# Reading a nanobody interface through its mutations

The target is an NYN domain-containing protein from unclassified archaea.

Target sequence, possibly a single domain: MIKNIIFDGNGIIYKHTIDGDGHKKRTLKKRGVRKKLKELKNYYSLYILTDGVAKIETKIRALKRMRVYKYFKKIIATYQLRMSKKKNYKVFIKAMEIWEINAKNTVFIGHDKREIKNAKKSGLTTIQTHDITKLTEL

Starting nanobody, numbered sequentially along the chain: QVKLEESGGGLVQAGGSLRLSCAASGSISSINIIGWFRQAPGKEREFVADILLSSGTGYYADSVKGRFTIYRDNYKNTVYLQMNSLKPEDTAVYYCNARNVLRNLDYWGQGTQVTVSS

The predicted pose of the binder on its target:
Amino acid sequence: MIKNIIFDGNGIIYKHTIDGDGHKKRTLKKRGVRKKLKELKNYYSLYILTDGVAKIETKIRALKRMRVYKYFKKIIATYQLRMSKKKNYKVFIKAMEIWEINAKNTVFIGHDKREIKNAKKSGLTTIQTHDITKLTEL
Amino acid sequence: QVKLEESGGGLVQAGGSLRLSCAASGSISSINIIGWFRQAPGKEREFVADILLSSGTGYYADSVKGRFTIYRDNYKNTVYLQMNSLKPEDTAVYYCNARNVLRNLDYWGQGTQVTVSS
Repeated sequence: MIKNIIFDGNGIIYKHTIDGDGHKKRTLKKRGVRKKLKELKNYYSLYILTDGVAKIETKIRALKRMRVYKYFKKIIATYQLRMSKKKNYKVFIKAMEIWEINAKNTVFIGHDKREIKNAKKSGLTTIQTHDITKLTEL
Repeated sequence: QVKLEESGGGLVQAGGSLRLSCAASGSISSINIIGWFRQAPGKEREFVADILLSSGTGYYADSVKGRFTIYRDNYKNTVYLQMNSLKPEDTAVYYCNARNVLRNLDYWGQGTQVTVSS
């Protein structure tokens, strides 16, 4: 029985857009993401494991602005673990150990083939998608 | 408030072995990871290995896999780096690092010199 969901950040929860001044900002991946996260939080513990160079504090600030931070139990940026999802499957194991969760009851939801392959190698159930609003069962 | 005391560096011939020690003290209850970085003259500091204190699982840079082993003592406050089959390219100052991942806090030791002669 699945109890935990680990989300990729970019391409799943949010996307990067360029504002009128040419600055990058994070916006929700699409309409309905916030509603889906609110629904899922009622049944699952929600986590983000995200790559990227931005500091974890910047990512948290963006999630708060998008009004979705409160749905996540914990968030790790992979630079904090000195690994990446694309290069080393053990980053998933390291994150799960820090969060004290088990792969047997945890699903990783992401869009990148390399990350999905590594998540499977770490023992996670996986869902590869570009749109979490279409999820009907876990 | 976290102190890291390194020891075990020195001069060794290529092919030899050294064991580095890092003793952690102070406010260590929330430290998740202890590990080692190294810096050779004129180069940037690079990751060598670390260990997750809860499980004892070690993680390694590709350049040291199969030659270096990281492990912890029974009290989880001292971490060792066993370095075998040393090469001149391993010559560097080795720094112990302790990390509270969830609070994004790092602590560093003073470094210990490892010199591998050919």

All structures and binding effects described here are computed, and none has been measured.

## Design 1: p.Ser55Thr and p.Tyr59Phe

In the binder's CDR2, Ser55 hydrogen-bonds to target Glu97, while Tyr59 rests against target Met83, Lys90 and Lys94. Predicted binding is essentially unchanged, so the starting nanobody remains the running best. Both substitutions are conservative, but the variant's position on the target is uncertain, and its contacts cannot be read.

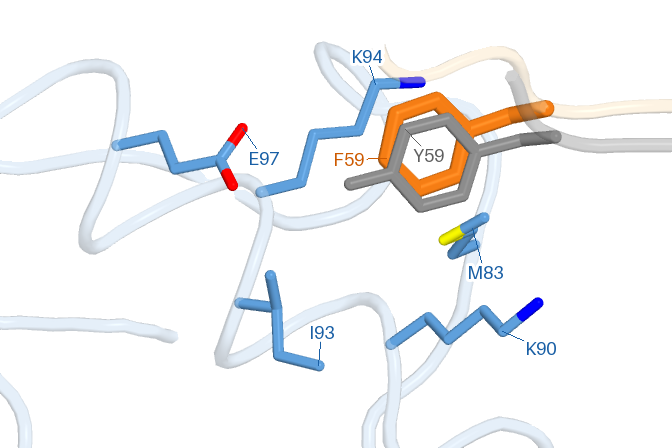
Binder p.Tyr59Phe near target Met83, Lys90 and Lys94, with the old side chain gray, the new one orange and target residues blue. Throughout, dashed lines are the polar contacts of just the one model drawn; only those that persist from model to model count as bonds in the text.

## Design 2: p.Ile33Phe

Ile33, in CDR1, lies against Lys94 on a target helix. The mutation brings a predicted loss. No reliable binding geometry emerges; the rigid aromatic ring may be too bulky here.

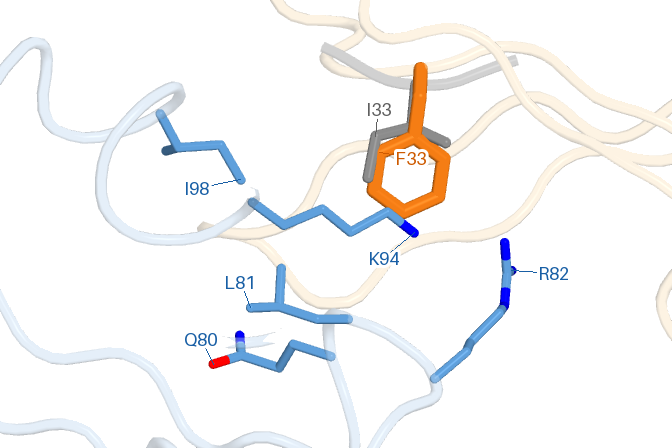
Binder p.Ile33Phe beside target Gln80, Leu81 and Lys94.

## Design 3: p.Asp50Tyr

Asp50 of CDR2 forms a salt bridge with target Lys94. Tyrosine gives a predicted loss. The complex cannot be modelled with confidence, but a large neutral ring would plausibly crowd the lysine while depriving it of a countercharge.

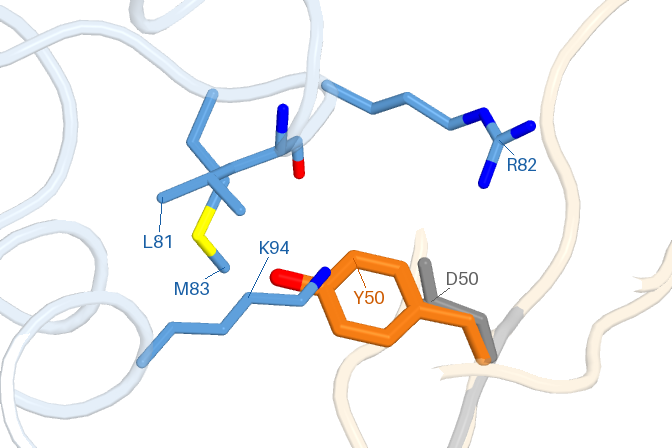
Binder p.Asp50Tyr, superimposed on the earlier design's pose, near target Arg82 and Lys94.

## Design 4: p.Asp106Asn

In CDR3, Asp106 pairs with Arg82 on a target loop. A predicted loss follows, with the binder's placement left uncertain. Asparagine keeps nearly the same shape without the charge, which suggests that the charge is what matters.

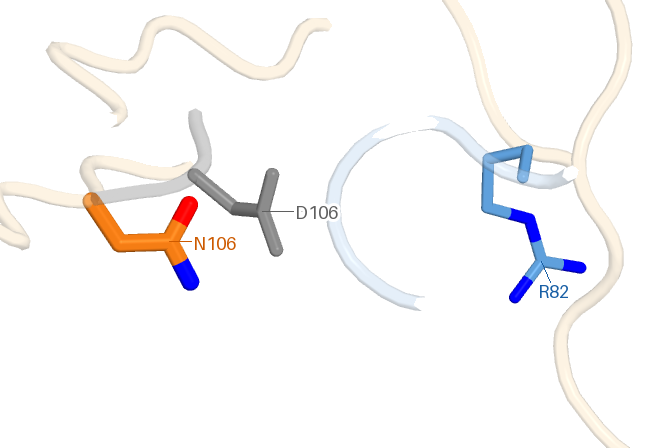
Binder p.Asp106Asn and target Arg82.

## Design 5: p.Ile33Gln

This mutation gives a polar side chain to the CDR1 position where Ile33 meets target Lys94. The prediction hardly moves, and the running best stands. Gln33 hydrogen-bonds to target Lys94 and the backbone of target Gln80, perhaps repaying the lost hydrophobic contact.

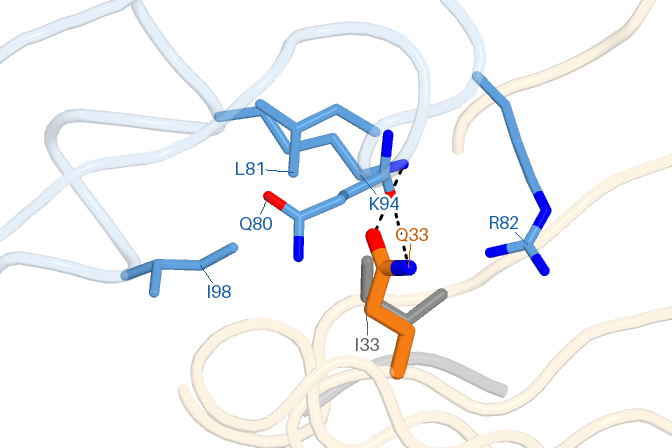
Binder p.Ile33Gln among target Gln80, Leu81 and Lys94.

## Design 6: p.Leu52Met and p.Thr57Arg

Within CDR2, Leu52 sits against Lys94, Glu97 and Ile98 of the target helix, and Thr57 only grazes Glu97. Together the mutations yield a predicted gain and become part of the running best.

Met52 keeps leucine's partners, while Arg57 makes a salt bridge to target Glu97. That glutamate also gains hydrogen bonds from binder Ser54 and the backbone of binder Ser55. This richer polar network is a plausible cause, though neither mutation is tested alone.

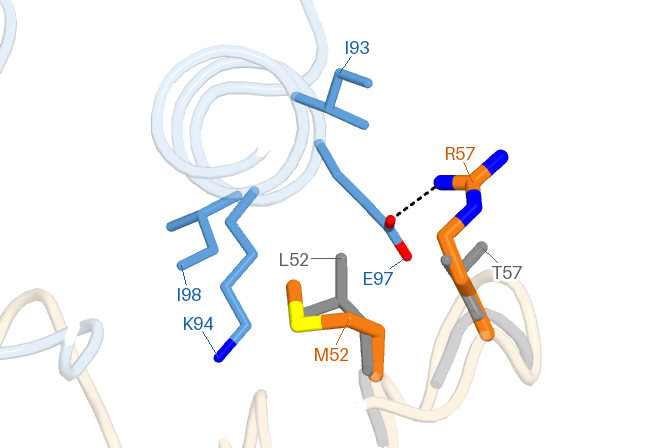
Binder p.Leu52Met and p.Thr57Arg beside target Lys94, Glu97 and Ile98.

## Design 7: p.Tyr59Asp and p.Leu102Val

Binder Tyr59 covers target Met83, Lys90 and Lys94, and CDR3's Leu102 touches target Lys74, Ile76 and Ile98. The pair produces a predicted loss.

Asp59 forms a salt bridge with target Lys90, and the bridge from binder Asp106 to target Arg82, absent in the running best, returns. Val102, however, only brushes target Ile98. Lost packing probably outweighs the added charge pairs, although the cost cannot be assigned to either mutation.

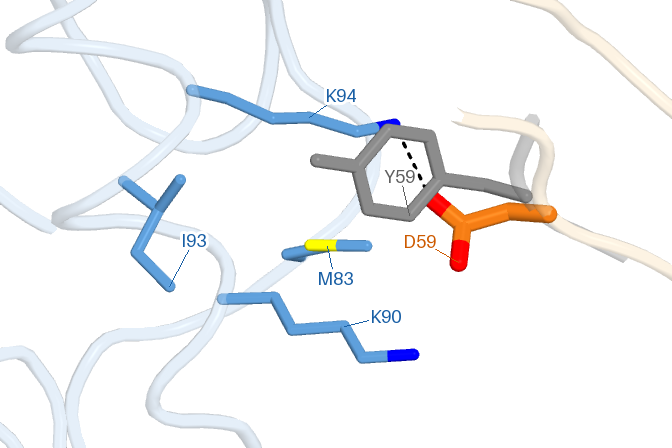
Binder p.Tyr59Asp near target Met83, Lys90 and Lys94.

## Design 8: p.Asn104Arg

Asn104 in CDR3 leans on target Ile56 and hydrogen-bonds to target Glu57 and Gln80. The result is a predicted loss.

Arg104 makes a salt bridge with target Glu57 but gives up the other partners. Binder Val101 loses its backbone hydrogen bond to target Gln80 and its contact with Leu81, binder Tyr59 leaves target Lys90, and binder Arg99 approaches the like-charged target Lys94. Accommodating the long arginine seems to disturb the wider fit.

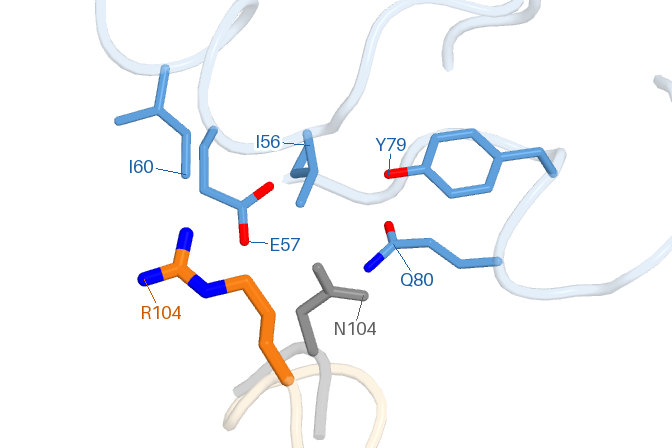
Binder p.Asn104Arg near target Ile56, Glu57 and Gln80.

## Design 9: p.Ile33Leu

In the running best, binder Ile33 now makes only slight contact with target Leu81. Its isomer delivers a predicted gain and is carried forward. Leu33 settles against target Lys94, and binder Asp106 regains its salt bridge to target Arg82. Branching farther from the backbone may help leucine reach the hydrocarbon stretch of the lysine.

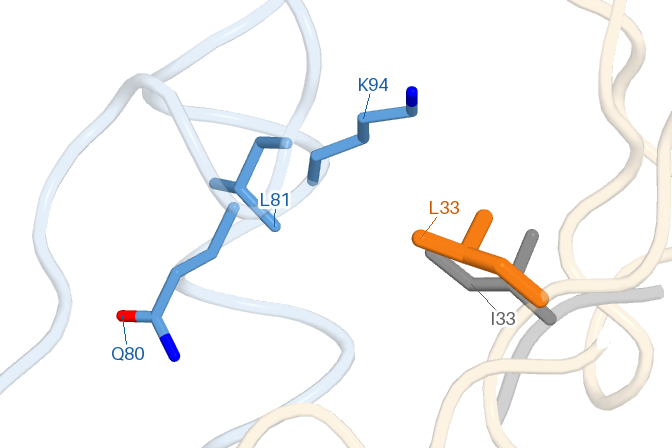
Binder p.Ile33Leu with target Gln80, Leu81 and Lys94.

## Design 10: p.Val101Leu

CDR3's Val101 nestles among target Ile76, Gln80, Leu81 and Ile98, with its backbone hydrogen-bonded to Gln80. The predicted loss is large. There is no dependable model of this complex, but such an enclosed site may have no room for an extra carbon.

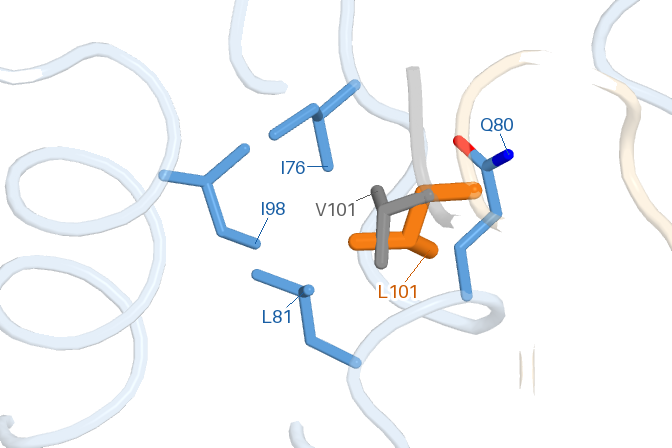
Binder p.Val101Leu amid target Ile76, Gln80, Leu81 and Ile98.

## Design 11: p.Asn32Phe and p.Asn97Ser

Asn32 of CDR1 contacts target Ile98, while Asn97 of CDR3 just reaches target Arg82. Changing both causes a large predicted loss. The binding arrangement is unresolved, and crowding by the ring, shortening of the polar side chain, or both could be responsible.

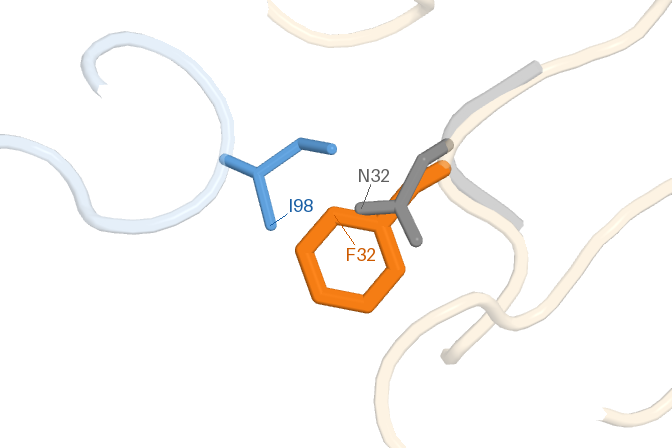
Binder p.Asn32Phe next to target Ile98.

## Design 12: p.Leu33Asn

Binder Leu33 rests on target Lys94. Asparagine brings a large predicted loss.

Asn33 leaves the lysine and merely skims target Arg82. Binder Asp50 gains a salt bridge to that arginine, but target Gln80 loses its packing with binder Val101 and its hydrogen bond with binder Asn104. Since glutamine was tolerated in place of isoleucine, polarity alone is an unlikely explanation. Asparagine may be too short to bond as glutamine did and too polar to pack like leucine.

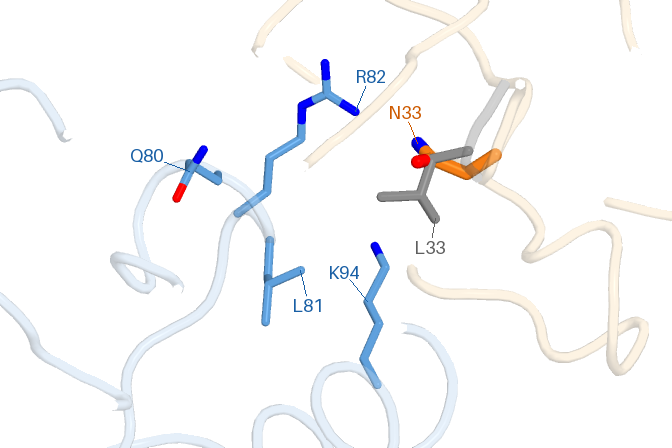
Binder p.Leu33Asn near target Gln80, Arg82 and Lys94.

## Design 13: p.Arg99Leu

Arg99 in CDR3 lies against target Gln80 and hydrogen-bonds to its backbone, but also sits near the positive target Arg82. Predicted binding stays about level, and the mutation is not kept. Leu99 scarcely contacts either residue, so relief from repulsion may be cancelled by the lost interactions.

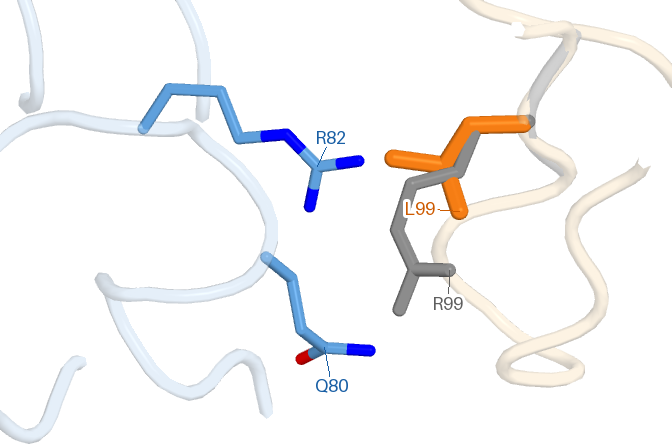
Binder p.Arg99Leu beside target Gln80 and Arg82.

## Design 14: p.Asp106Glu

Binder Asp106 holds a salt bridge to target Arg82. Lengthening the acid gives a predicted gain and a new running best.

Glu106 keeps the bridge, possibly with better geometry. Meanwhile binder Arg99 stops packing against target Gln80 and nears the positive target Lys94, so the contacts alone do not explain the gain.

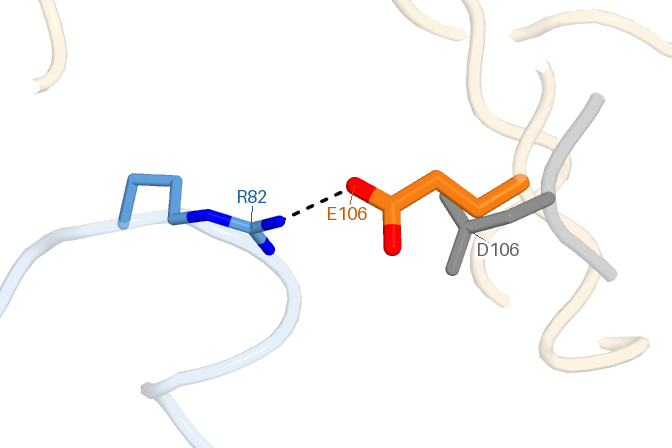
Binder p.Asp106Glu facing target Arg82.

## Design 15: p.Asp50Glu

The same lengthening is applied to binder Asp50, the salt-bridge partner of target Lys94. Here it gives a predicted loss. Glu50 retains the bridge and adds packing against the lysine, but binder Tyr59 loses touch with target Lys90. As with tyrosine, a larger side chain may push neighbors out of place.

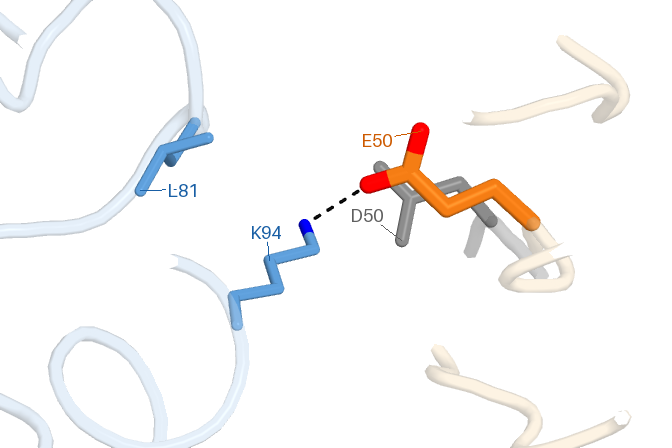
Binder p.Asp50Glu near target Leu81 and Lys94.

## Design 16: p.Arg99Gln

Binder Arg99 still hydrogen-bonds to the backbone of target Gln80, now with both target Arg82 and Lys94 nearby. Glutamine earns a predicted gain and joins the running best.

Gln99 preserves the hydrogen bond without the positive charge, and binder Asn97 gains a hydrogen bond to target Arg82. Leucine, tried before Glu106 was in place, removed both charge and bond to no net effect. The likely benefit is therefore ending the repulsion while keeping the bond.

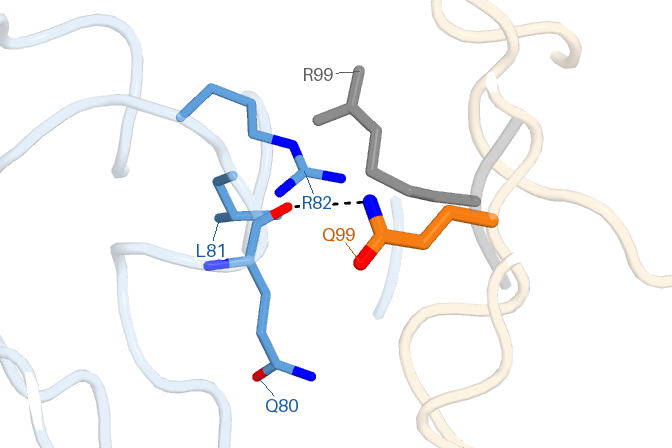
Binder p.Arg99Gln with target Gln80, Leu81 and Arg82.

## Design 17: p.Asn32Gln

Asn32 in CDR1 sits against target Ile98. The longer amide makes little predicted difference and is not retained. Gln32 keeps that contact, while binder Val101 loses its interactions with target Gln80 and Leu81. The contacts do not reveal why this costs so little.

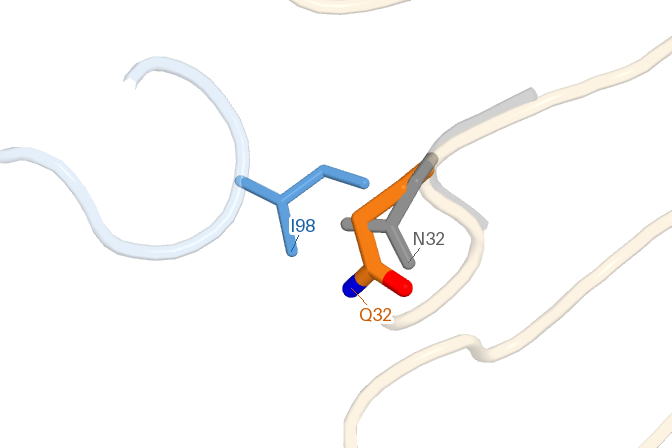
Binder p.Asn32Gln beside target Ile98.

## The resulting nanobody

The overall best is design 16, which combines p.Ile33Leu, p.Leu52Met, p.Thr57Arg, p.Arg99Gln and p.Asp106Glu. It shows a large predicted gain over the starting nanobody, and its interface is modelled with confidence.

Final sequence: QVKLEESGGGLVQAGGSLRLSCAASGSISSINLIGWFRQAPGKEREFVADIMLSSGRGYYADSVKGRFTIYRDNYKNTVYLQMNSLKPEDTAVYYCNAQNVLRNLEYWGQGTQVTVSS

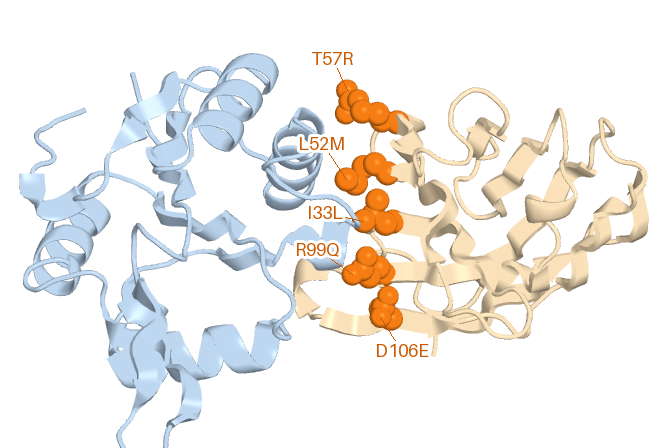
The final complex, with the target pale blue, the binder pale orange and side chains that differ from the start shown as orange spheres.

## What this target wants from a binder

Around target Lys94, the predictions favor a short acid, binder Asp50, with Leu33 supplying hydrophobic contact. Binder Met52 and Tyr59 lie against the same helix, and target Glu97 is met by binder Ser54, Ser55 and Arg57. The support for Met52 and Arg57 applies to them as a pair.

At target Arg82, the predictions favor a negative partner, with binder Glu106 preferred to aspartate. Binder Asn97 adds a hydrogen bond, and the framework's Phe37 and Phe47, never varied, pack against the arginine. Nearby, binder position 99 is best served by a neutral hydrogen-bond donor such as glutamine for the backbone of target Gln80.

The hydrophobic patch of target Ile76, Leu81 and Ile98 appears to suit compact binder Val101, with Leu102 alongside. Binder Asn104 links target Ile56, Glu57 and Gln80.

The predictions argue against larger side chains at binder positions 50 and 101, phenylalanine or asparagine at 33, arginine at 104, and removing the charge at 106. They also discourage adding a salt bridge at the expense of existing packing and hydrogen bonds.